Student: The target is an NAD(P)-binding domain-containing protein from leotiomyceta: MASLRVLIFGGNGGIGQLIVDSMLTRSWHVTSVIRDSRQKADALRLGPKKGPKADILVCDLARMKDEDASKILTQVKPNYVVFAAGSMTNVNAVDRDAAKKIIKAAVSTLEVTKFLMISFPASRRKKAPWWDNTDYQAFLDETRAYPEIAEAKLNADEYLVAMAKQRNDESPDSFQAISLRPSWLSNAPSGRVHLGKTKFSGRVSRADVAAVAVSLLSRSDASGWFDLVDGSDDVESAVNNAVQNNLNSIHGEDLEQMYCKVR

The starting binder is a nanobody: QVQLVESGGGSVQAGGSLRLSCAASGVTEELAVMGWFRQAPGKQREFVAAIFGSDGSTYYADSVKGRFTITRDNAKNTMYLQMDSLKPEDTAVYYCNAASLSDDAGFEQYWGQGTQVTVSS

Where do they meet?

Tutor: The binder's CDR3 reaches target Gly14, Ile15, Met88 and Trp184, with Arg35 and Arg206 nearby. CDR2 and the framework meet the target around Ala145 and Tyr146. Numbering is sequential along each chain. All structures and effects on binding here are computed, not measured.

Student: Does Asp103→Val + Asp104→Leu + Phe107→His bind more tightly or more loosely than the start?

Tutor: Far more loosely, by prediction. The aspartates formed salt bridges with target Arg35 and Arg206, while Phe107 nestled among target Met88, Ile149, Lys153 and Trp184. The variant has no reliable pose, and any of the replacements could be responsible.

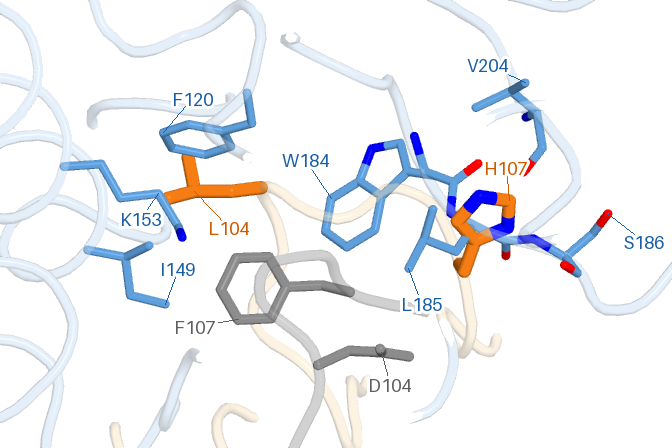
Asp104→Leu + Phe107→His is overlaid on the earlier pose, with old side chains gray, new ones orange, and target residues, including Ile149 and Trp184, blue. The close-ups each come from a single predicted structure, whose polar contacts are dashed; the text follows the consensus of the predictions, so the two can differ.

Student: Does Ser54→Gly + Leu101→Val + Gly106→Lys make a better binder?

Tutor: No, a far worse one is predicted, with no dependable placement. Ser54 and Leu101 both touched target Thr89. Gly106 skimmed target Ile15 and Leu185, where lysine may lack room.

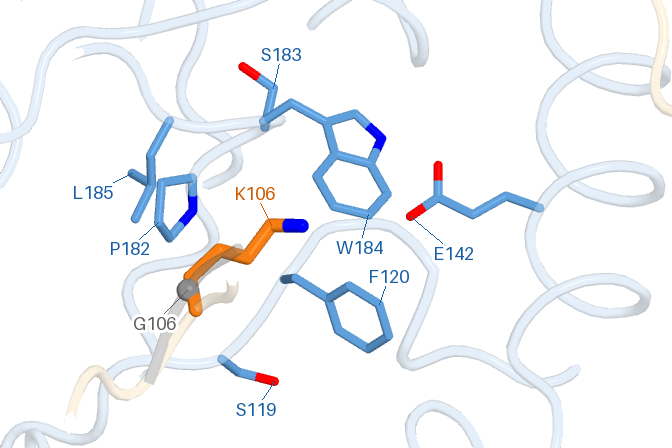
Gly106→Lys is shown with target Phe120, Trp184 and Leu185.

Student: Suppose Glu30→Ser + Ala32→Ile + Glu108→Ser were present. Would binding be poorer?

Tutor: Yes, much poorer in the prediction, and the pose is uncertain. Glu30 had no steady contact, Ala32 touched target Met88, and Glu108 paired with target Arg206. Losing that salt bridge may contribute.

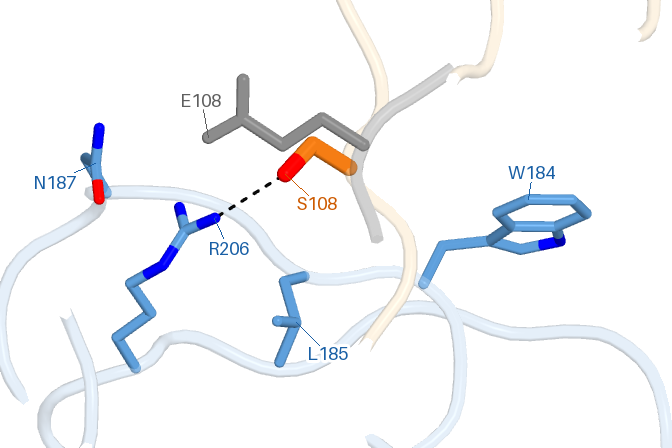
Glu108→Ser is shown with target Leu185 and Arg206.

Student: Might Tyr59→Trp + Leu101→Ile + Ser102→Ile bind more poorly?

Tutor: Yes, far poorer binding is expected. Tyr59 lay against target Pro147 and hydrogen-bonded to Glu148, Leu101 met target Thr89, and Ser102 made only glancing contact. Without a trustworthy new pose, the cause stays open.

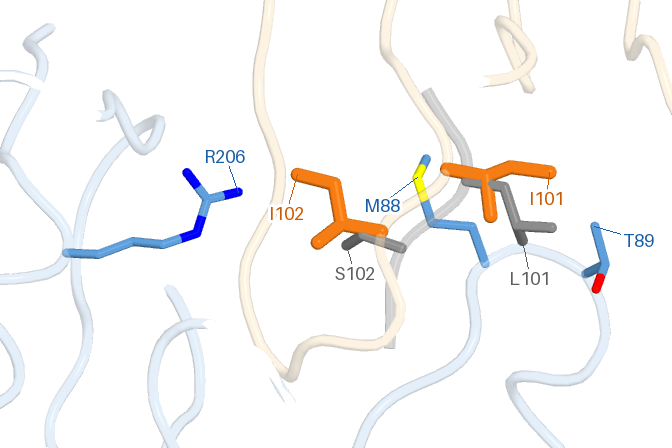
Leu101→Ile + Ser102→Ile appears with target Met88, Thr89 and Arg206.

Student: Does Ala105→Tyr alone tighten or loosen binding?

Tutor: It is predicted to loosen it greatly. Alanine's methyl group fitted against target Ala84 and Ile118, while its backbone hydrogen-bonded to Lys153. No convincing pose emerges with tyrosine, suggesting that the ring is too large.

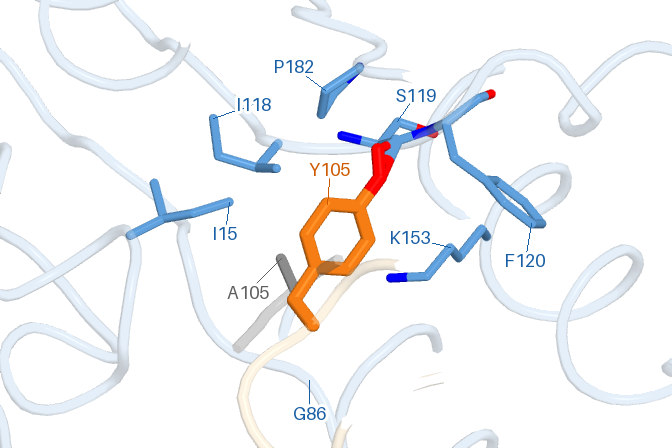
Ala105→Tyr appears with target Ile118, Phe120 and Lys153.

Student: Does Phe52→Tyr improve the binder?

Tutor: Yes, the predicted gain is large, and this becomes the current lead. Phenylalanine rested on target Tyr146, Pro147 and Ile149, whereas tyrosine only grazes the stretch from Ala145 to Ile149. Its hydroxyl may suit the backbone there, but these light contacts don't explain the gain.

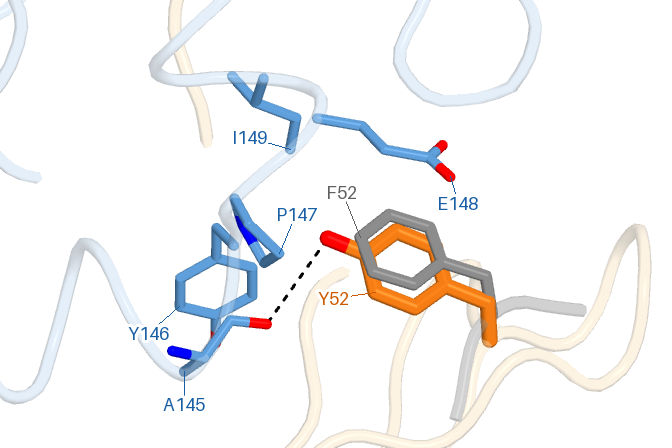
Phe52→Tyr is shown with target Ala145 through Ile149.

Student: Suppose that lead carried Tyr59→Phe + Asn97→Tyr + Ser100→Lys. Would it be a poorer binder?

Tutor: Yes, a far poorer one, as modelled. Phe59 loses the hydrogen bond to target Glu148 and the packing on Pro147. Tyr97 trades a hydrogen bond to target Tyr146 for packing on Ala145 and Tyr146, and Lys100, like serine, merely brushes target Met88. New contacts from binder Phe37 and Gln109 apparently cannot compensate.

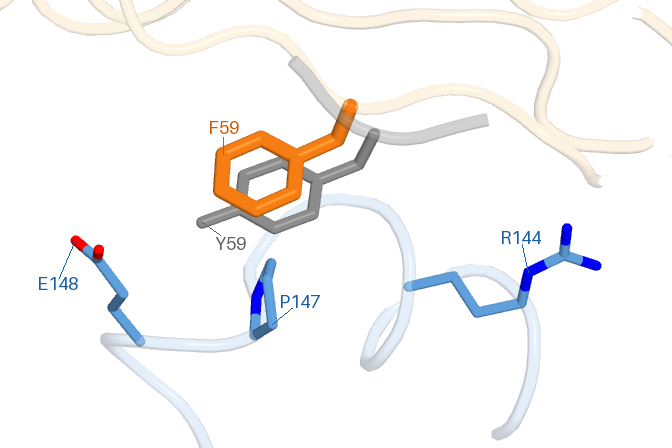
Tyr59→Phe is drawn with target Arg144, Pro147 and Glu148.

Student: Might Tyr52→Phe + Asp104→Met + Ala105→Val weaken binding?

Tutor: Yes, much weaker binding is expected, with no settled pose. This round undoes the favorable tyrosine and enlarges position 105. It also removes the aspartate that paired with target Arg206 and hydrogen-bonded to the backbone of Gly14 and Ile15, a role methionine is ill suited to.

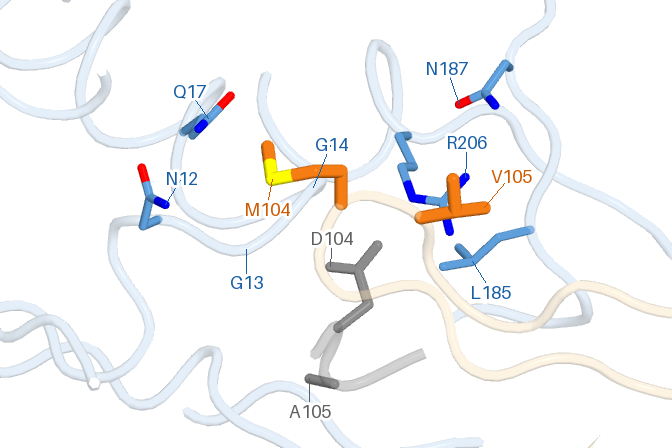
Asp104→Met + Ala105→Val is overlaid on the earlier pose, with target Gly13, Gly14 and Arg206.

Student: Is Ala50→Pro + Tyr59→Trp + Asp103→Gly tighter or looser than the current lead?

Tutor: Looser, by prediction. Pro50 gains packing on target Ala145, and Trp59 hydrogen-bonds to the backbone of target Arg144 in place of Glu148. However, Gly103 gives up the salt bridge to target Arg35, and binder Leu101 leaves target Thr89. The losses may outweigh the gains.

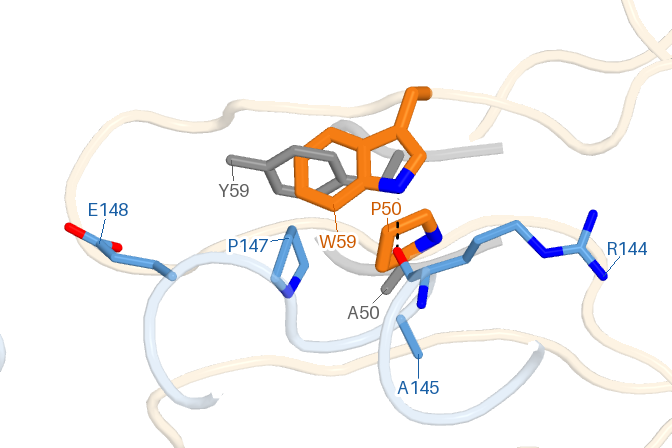
Tyr59→Trp + Ala50→Pro appears with target Arg144, Ala145 and Pro147.

Student: Does Asp103→Tyr make a better binder?

Tutor: No, it is computed to be far worse. Tyrosine lies against target Arg35 but cannot form aspartate's salt bridge. Since this replacement stands alone, it suggests that charge matters more here than simple contact.

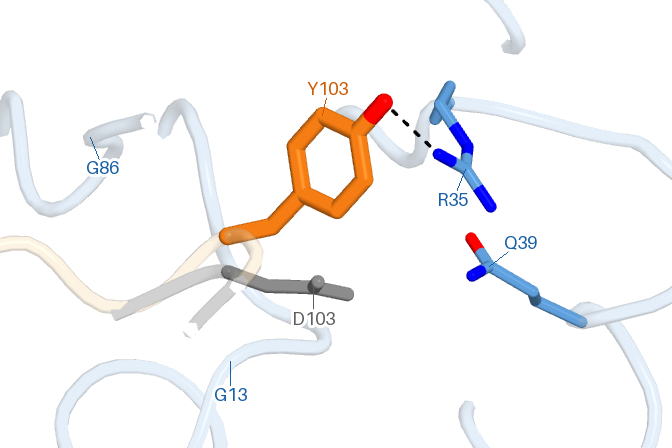
Asp103→Tyr is drawn with target Arg35 and Gln39.

Student: Suppose Ala99→Val + Leu101→Ile + Gln109→Arg were present. Would binding suffer?

Tutor: No, it should be better, and all three join Tyr52 in the current lead. Val99 keeps target Met88 and Tyr146 and also reaches Trp184. Ile101 still meets target Thr89. Arg109 stays against target Trp184 and adds a salt bridge to Glu142, though binder Glu108 loses some packing. Fuller hydrophobic contact and the new charge pair are both plausible causes, but neither is isolated.

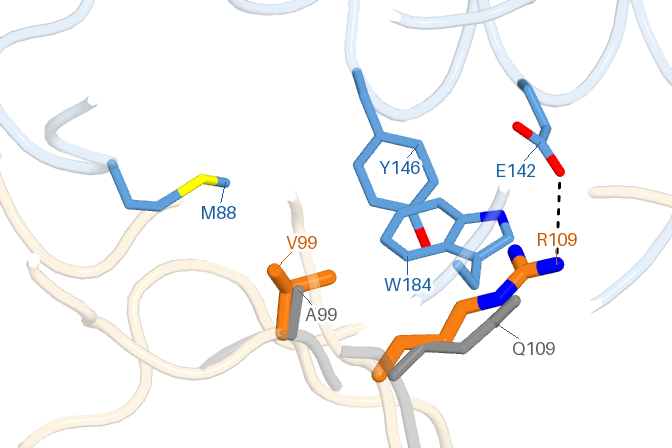
Ala99→Val + Gln109→Arg appears with target Met88, Glu142, Tyr146 and Trp184.

Student: Might Tyr59→Ile + Val99→Phe + Gly106→Ile bind more poorly?

Tutor: Yes, far poorer binding is expected, and the binder cannot be placed reliably. The ring against target Pro147 goes, while bulk arrives where Val99 already fitted and where Gly106 skimmed target Ile15, Ile118 and Leu185. Crowding is one possible reason.

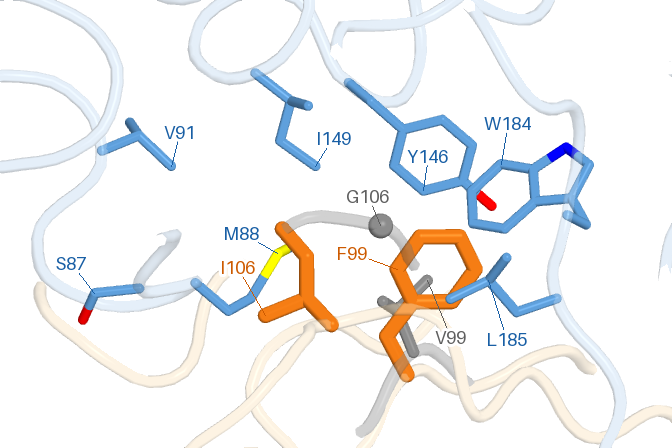
Gly106→Ile + Val99→Phe is overlaid on the earlier pose, with target Met88, Tyr146 and Trp184.

Student: Does Val99→Trp by itself bind more tightly or more loosely?

Tutor: Far more loosely, as modelled. Tryptophan keeps valine's partners, adds target Ile149 and hydrogen-bonds to Tyr146, while binder Tyr52 and Glu108 gain packing. These contacts don't account for the loss, although accommodating so large a ring might strain the loop.

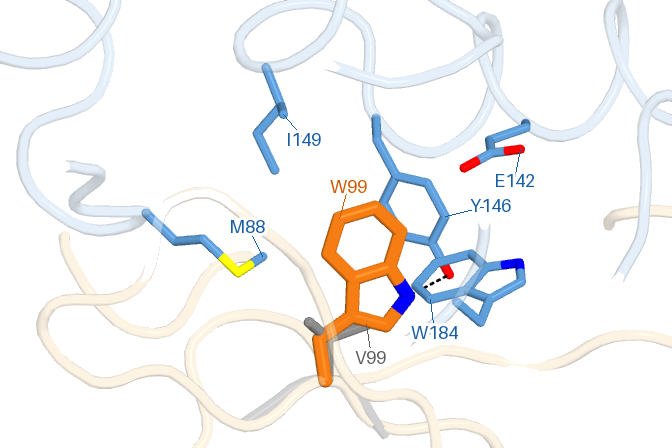
Val99→Trp is shown with target Met88, Tyr146, Ile149 and Trp184.

Student: Does Ala32→Glu improve binding?

Tutor: No, predicted binding is about the same, so alanine stays. In CDR1, glutamate retains the contact with target Met88 and reaches Thr89, but its charge finds no salt bridge.

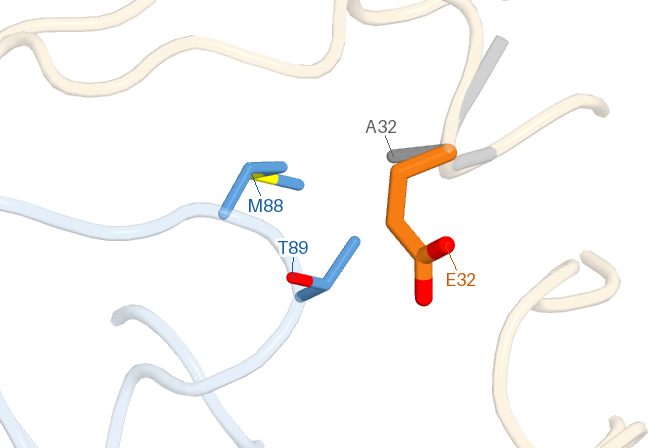
Ala32→Glu is drawn with target Met88 and Thr89.

Student: Suppose Ile101→Arg were present. Would the binder be poorer?

Tutor: No, it should be about as good, and the current lead keeps isoleucine. Arginine still touches target Thr89, adds a hydrogen bond to it and reaches Met88. The cost of restraining a flexible, charged side chain may offset those additions.

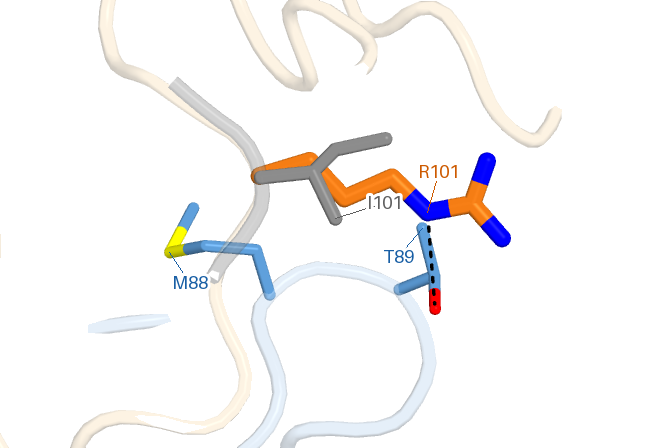
Ile101→Arg appears with target Met88 and Thr89.

Student: Might Ser100→Tyr + Asp104→Tyr + Arg109→Tyr bind more poorly?

Tutor: Yes, much poorer binding is expected, without a credible pose. Ser100 hardly touched target Met88, but Asp104 and Arg109 formed salt bridges with target Arg206 and Glu142. Neutral rings cannot preserve those pairs, which probably contributes.

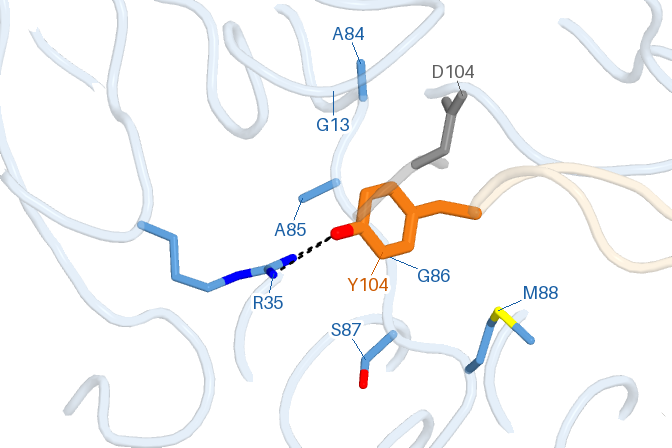
Asp104→Tyr is shown with target Gly13, Arg35 and Ala84 through Met88.

Student: Which design is best overall?

Tutor: The one carrying Phe52→Tyr + Ala99→Val + Leu101→Ile + Gln109→Arg: QVQLVESGGGSVQAGGSLRLSCAASGVTEELAVMGWFRQAPGKQREFVAAIYGSDGSTYYADSVKGRFTITRDNAKNTMYLQMDSLKPEDTAVYYCNAVSISDDAGFERYWGQGTQVTVSS

It is predicted to bind far better than the start. Its interface is modelled with confidence, and in it Tyr52 hydrogen-bonds to the backbone of target Ala145, a possible reason for that replacement's benefit.

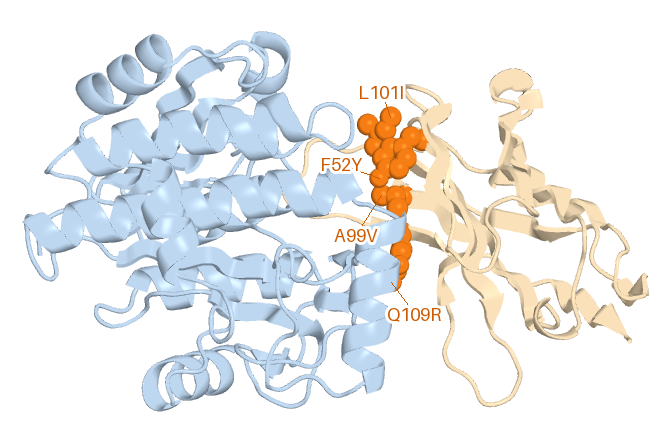
The whole final complex shows the target in pale blue, the binder in pale orange, and side chains that differ from the start as orange spheres.

Student: What does this target want from a binder?

Tutor: The predictions favor a CDR3 with matching charges: Asp103 facing target Arg35, Asp104 and Glu108 facing target Arg206, and Arg109 facing target Glu142. Of these, only Asp103 is tested alone. They also favor closely sized nonpolar side chains, with small Ala105 against target Ala84 and Ile118, and Val99 and aromatic Phe107 against target Met88 and Trp184.

In CDR2, they favor Tyr52 beside target Ala145, with Tyr59 retained against target Pro147. Binder positions 32 and 101 tolerate some variety. Avoid large rings at 99 or 105 and loss of the acid at 103. Replacing Asp104 or enlarging Gly106 also looks risky, though that evidence comes only from combined replacements.